# Antibody Fv edits against an Enterobacter cloacae complex GGDEF domain-containing protein

Target, a GGDEF domain-containing protein (possibly a single domain of it): MICTLMFHVFNLLKIFGDRVDRDPHTQIYNRKYFYEALPRIRSLRTEKGASIMMLDIDNFKSINDNWGHLVGDRVILAVVDIIKDSIRDNDIFARLGGEEFGLLLPDTDSRQAIAVAERIRQNVQQRTGPGYHYALPVKVTLSIGVCSAIQNNVNSNDIMRDVDEALYEAKHNGKNRIVTRQAECS

Starting Fv, with VH and VL each numbered sequentially: VH: EVQLVESGGGLVKPGGSLRLSCAASGFTFSKIGMNWVRQAPGKGLEWVGRIGTKSPNYPTDYAAPVKGRFTISRDDSKNTLYLQMNSLKSEDTAVYYCTTIIVIDDGFEIDSYWGQGTLVTVSS VL: QSVLTQPPSVSGAPGQRVTISCTGSSSNIEALDVVYWYQQLPGTAPKLIIYGKKLRSSGVPDRFSASKSGPSASLAITGLQAEDEADYYCQSEDPGLNGAPVFGTGTKVTVL

All structures and binding effects described here were predicted by computation rather than measured.

## 1. VL V34F

VL V34F, in CDR-L1, improved predicted binding. The valine had made no consistent contact with the target, whereas the phenylalanine packed against target I114. The larger ring probably bridged a gap to this hydrophobic helix residue. This mutant became the parent sequence.

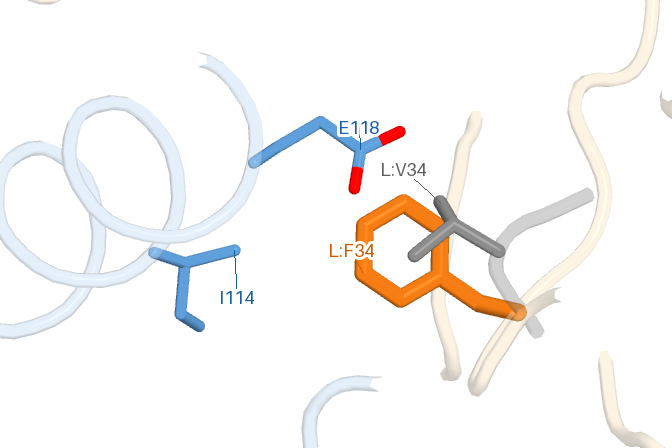
VL V34F near target I114 and E118, with the old side chain in gray, the new one in orange and target residues in blue. Each close-up shows one of several predicted models, with close polar atoms joined by dashes; only those that persist from model to model count as bonds in the text.

## 2. VH I102S and VL E93Q

With VH I102S in CDR-H3 and VL E93Q in CDR-L3, computed binding fell sharply. In the parent sequence, VH I102 only grazed target Q122, while VL E93 formed a salt bridge with target R121 and a hydrogen bond to Q125, despite lying near the like-charged E118.

The mutant could not be placed reliably on the target. Glutamine cannot form that salt bridge, and serine may have supported CDR-H3 less well, but the effects could not be separated. Neither edit was kept.

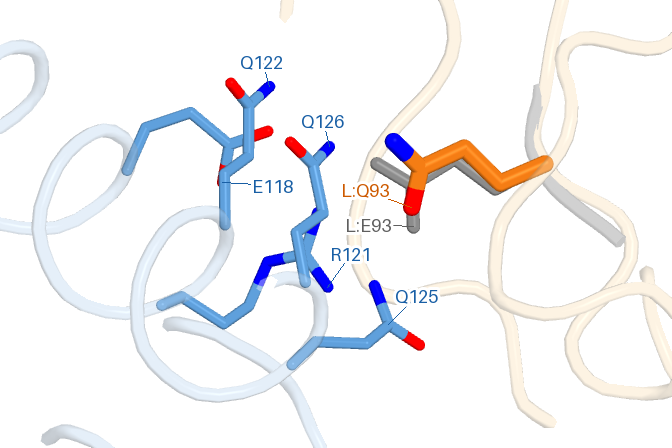
VL E93Q, overlaid on the parent pose, with target E118, R121, Q122, Q125 and Q126.

## 3. VL S57A

Predicted binding was essentially unchanged by VL S57A in CDR-L2. Serine and alanine both just brushed target R111, so the hydroxyl apparently contributed little at the interface. The parent sequence kept its serine.

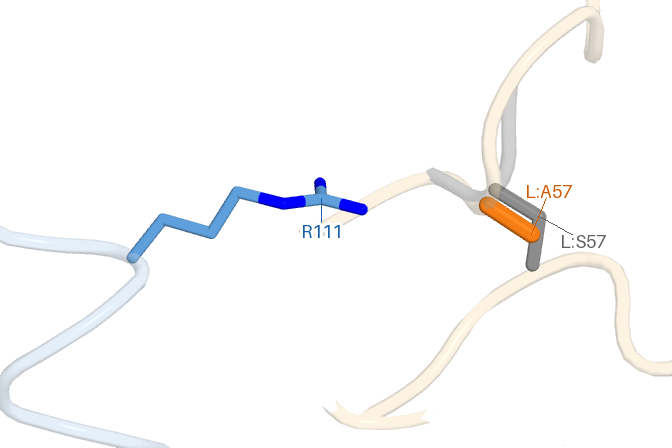
VL S57A beside target R111.

## 4. VH S55N

VH S55N, in CDR-H2, left computed binding about where it was. The serine had lightly touched target H133. Asparagine also reached target D85 and R127, but all its contacts were glancing, and VH F108 stopped packing on target I87. The edit was not carried forward.

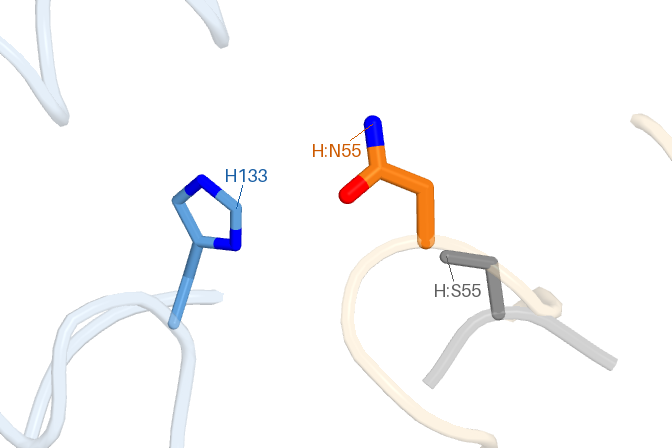
VH S55N beside target H133.

## 5. VL E93V and VL N98R

The CDR-L3 mutant carrying VL E93V and VL N98R was predicted to bind far more weakly. VL E93 had engaged target R121 and Q125, while VL N98 had both hydrogen-bonded to and packed against target Y132 and K139.

No dependable pose emerged for the mutant. Valine offers neither charge nor side-chain hydrogen bonding, and arginine would bring a positive charge toward target K139, so either could have been responsible. Both were discarded.

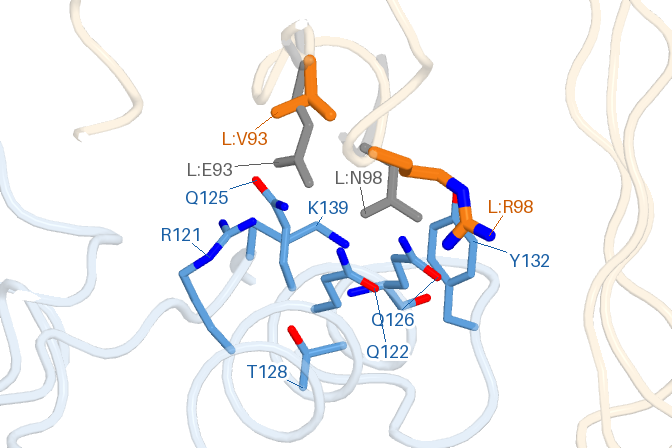
VL E93V and N98R, overlaid on the parent pose, with target residues including R121, Q125, Y132 and K139.

## 6. VH I104T and VL A31L

Combining VH I104T in CDR-H3 with VL A31L in CDR-L1 greatly reduced predicted binding. VH I104 had lain against target A115, E118 and R119, with a backbone hydrogen bond to R119. VL A31 had made only faint contact with target R177.

The mutant's binding geometry was uncertain. A smaller, polar threonine might cover the helix poorly, or leucine might crowd CDR-L1. The parent sequence stood.

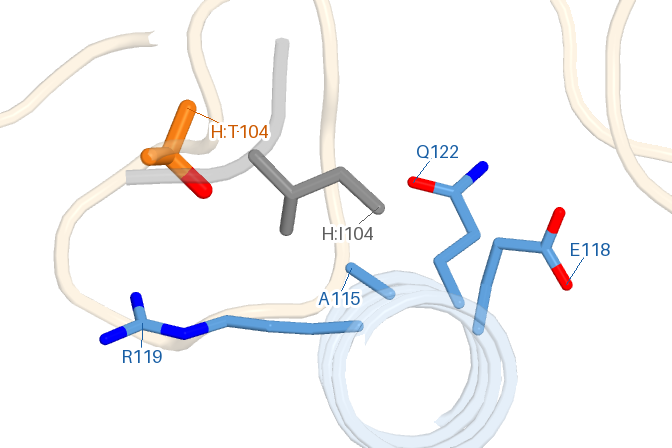
VH I104T, overlaid on the parent pose, with target A115, E118, R119 and Q122.

## 7. VH F108Y

VH F108Y, in CDR-H3, was computed to be favorable. Phenylalanine had packed on target I87, R88, Q112 and V116. Tyrosine kept all but the I87 contact and added hydrogen bonds to target D91 and the backbone of R88. Nearby, VH D106 gained a backbone hydrogen bond to target R88.

This site appeared to suit a ring with a polar tip, able to pack against the helix while bonding to the adjacent loop. The mutant became the new parent sequence.

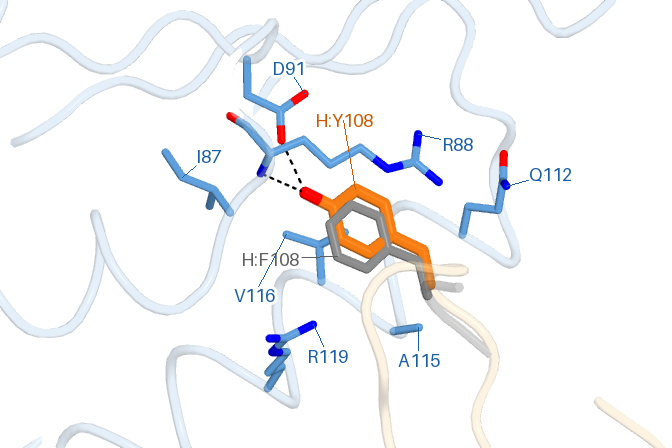
VH F108Y among target residues including I87, R88, D91, Q112 and V116.

## 8. VH I104W

Computed binding dropped steeply with VH I104W. Like isoleucine, tryptophan packed on target A115, E118 and R119, and it added packing on Q122 and a hydrogen bond to the A115 backbone. However, VH D105 lost its backbone hydrogen bond to target R119, VH D106 lost its salt bridge to the same arginine, and VL N98 no longer packed on target Y132.

The bulky indole probably displaced its neighbors, costing more than it gained. Isoleucine was retained.

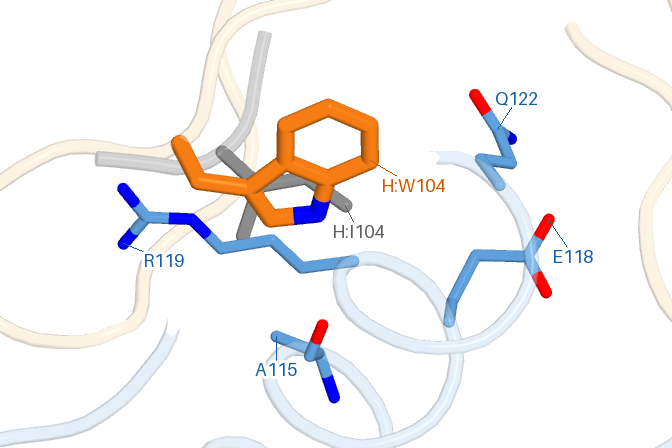
VH I104W against target A115, E118, R119 and Q122.

## 9. VH Y108W and VL L55T

The mutant with VH Y108W and the CDR-L2 edit VL L55T was expected to be a weaker binder. Tryptophan packed broadly, on target I87, R88, Q112, V116 and R119, but lacked tyrosine's hydrogen bonds to D91 and the R88 backbone. VL L55 had packed on target I114, whereas threonine rested on R111 instead.

Losing either the polar anchoring or the hydrophobic contact could explain the decline. Neither edit was adopted.

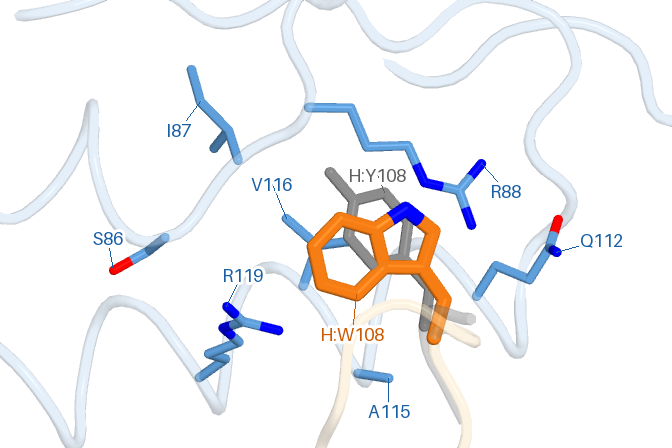
VH Y108W among target residues including I87, R88, Q112, V116 and R119.

## 10. VL L55I

VL L55I made no appreciable difference to predicted binding. Isoleucine preserved leucine's packing on target I114 and also lay against R111. The position seemed to accept either aliphatic shape, and leucine stayed in the parent sequence.

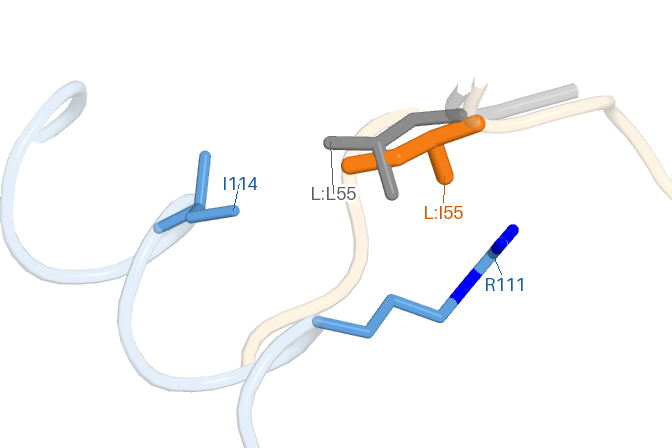
VL L55I beside target R111 and I114.

## 11. VH R50M and VH Y108I

Together, VH R50M in CDR-H2 and VH Y108I were computed to be strongly unfavorable. VH R50 had only skimmed target Q126, while VH Y108 had supplied ring packing and hydrogen bonds around target R88 and D91.

The mutant had no trustworthy pose. Isoleucine lacks both the ring and the hydroxyl, but removing the arginine may also have mattered. Both edits were dropped.

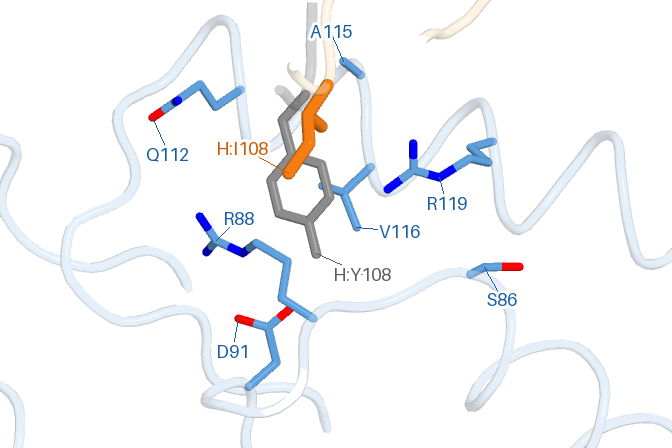
VH Y108I, overlaid on the parent pose, with target residues including R88, D91, Q112 and V116.

## 12. VH R50Y

On its own, VH R50Y lowered computed binding by a large margin. Its direct contacts did not explain this, since arginine and tyrosine both made only marginal contact with target Q126. Elsewhere, VH D61 lost a hydrogen bond to target Y132, and VH I104 stopped packing on target E118.

The arginine may have held the surrounding binder loops in position, which would also fit the result with VH R50M. It was retained.

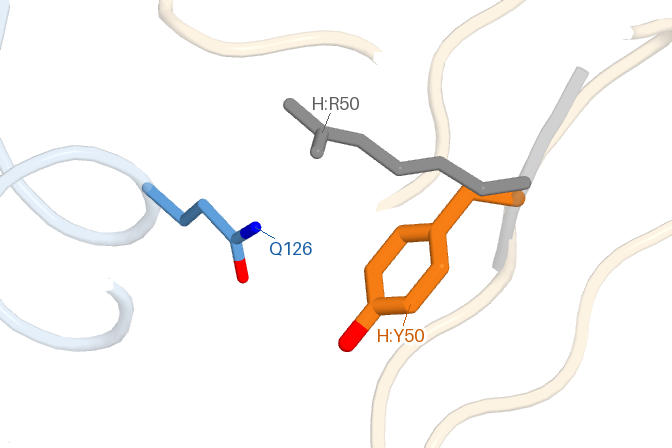
VH R50Y near target Q126.

## 13. VL L32G and VL D33G

Predicted binding went up with VL L32G and VL D33G in CDR-L1. VL L32 had had no stable target contact, while VL D33 had packed on target R177 and formed a salt bridge with it. Afterward, VL G32 lightly touched target R121, N176 and R177, and VL G33 grazed E118, R121 and N176.

Trading a salt bridge for such faint contacts does not explain the gain. The glycines may have let the loop settle more comfortably, though neither was tested alone. This mutant became the parent sequence.

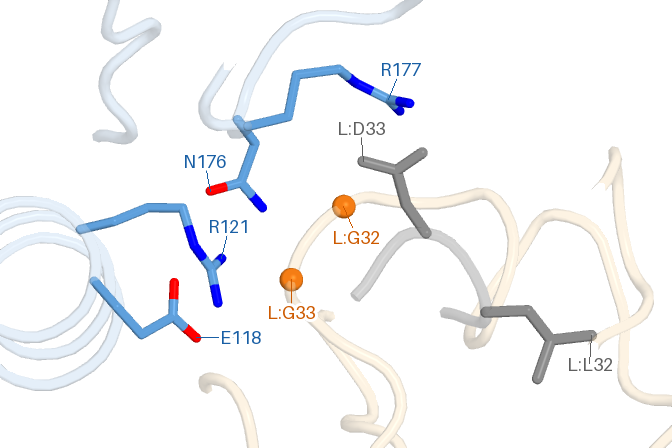
VL L32G and D33G, with the earlier binder overlaid on the new pose, near target E118, R121, N176 and R177.

## 14. VL F34V

The reversion VL F34V was predicted to bind more weakly. Phenylalanine had packed on target I114 and E118, but valine reached only E118. VH I110 also lost its packing on target E118, and VL P95 lost a backbone hydrogen bond to target K139.

A new backbone hydrogen bond from VH G107 to target Q112 and packing of VL L55 on target R111 apparently did not compensate. As in the first mutant, reaching target I114 seemed to matter, and phenylalanine was kept.

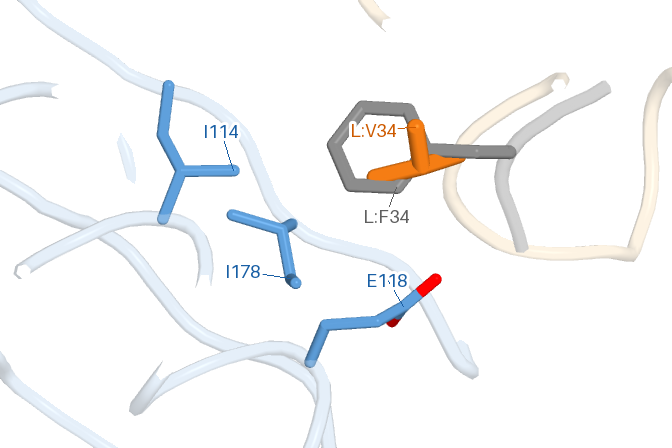
VL F34V near target I114, E118 and I178.

## What the predictions favor against this target

The best design was mutant 13, carrying VH F108Y and VL L32G, D33G and V34F. It had a confidently modelled interface and was predicted to bind far more tightly than the starting Fv.

Final sequence: VH: EVQLVESGGGLVKPGGSLRLSCAASGFTFSKIGMNWVRQAPGKGLEWVGRIGTKSPNYPTDYAAPVKGRFTISRDDSKNTLYLQMNSLKSEDTAVYYCTTIIVIDDGYEIDSYWGQGTLVTVSS VL: QSVLTQPPSVSGAPGQRVTISCTGSSSNIEAGGFVYWYQQLPGTAPKLIIYGKKLRSSGVPDRFSASKSGPSASLAITGLQAEDEADYYCQSEDPGLNGAPVFGTGTKVTVL

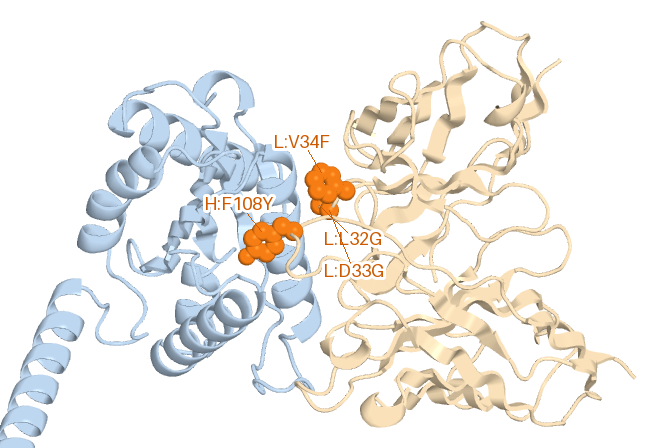
The final complex, with the target in pale blue, the binder in pale orange and side chains that differ from the start as orange spheres.

The predictions favored hydrophobic coverage of the target helix spanning R111 to R119: phenylalanine at VL 34 and leucine or isoleucine at VL 55 against I114, with VH I104 and I110 over A115 and E118. VH 108 did best as tyrosine, packing on target Q112 and V116 while hydrogen-bonding to R88 and D91. Glycines at VL 32 and 33 were favored as a pair.

Polar partners completed the modelled interface. Acidic VH D106 and VL E93 paired with target R119 and R121, VL Y36 hydrogen-bonded to target E118, and VL N98 to target Y132 and K139. VL 93 and 98 were changed only in double mutants, so their individual importance remained uncertain.

The predictions argued against tryptophan at VH 104, shrinking VL 34 to valine, and replacing VH R50 despite its slight contact with the target. Extra contacts did not help when they came at the expense of neighboring ones, and small edits at the rim, at VH 55 and VL 57, made little computed difference.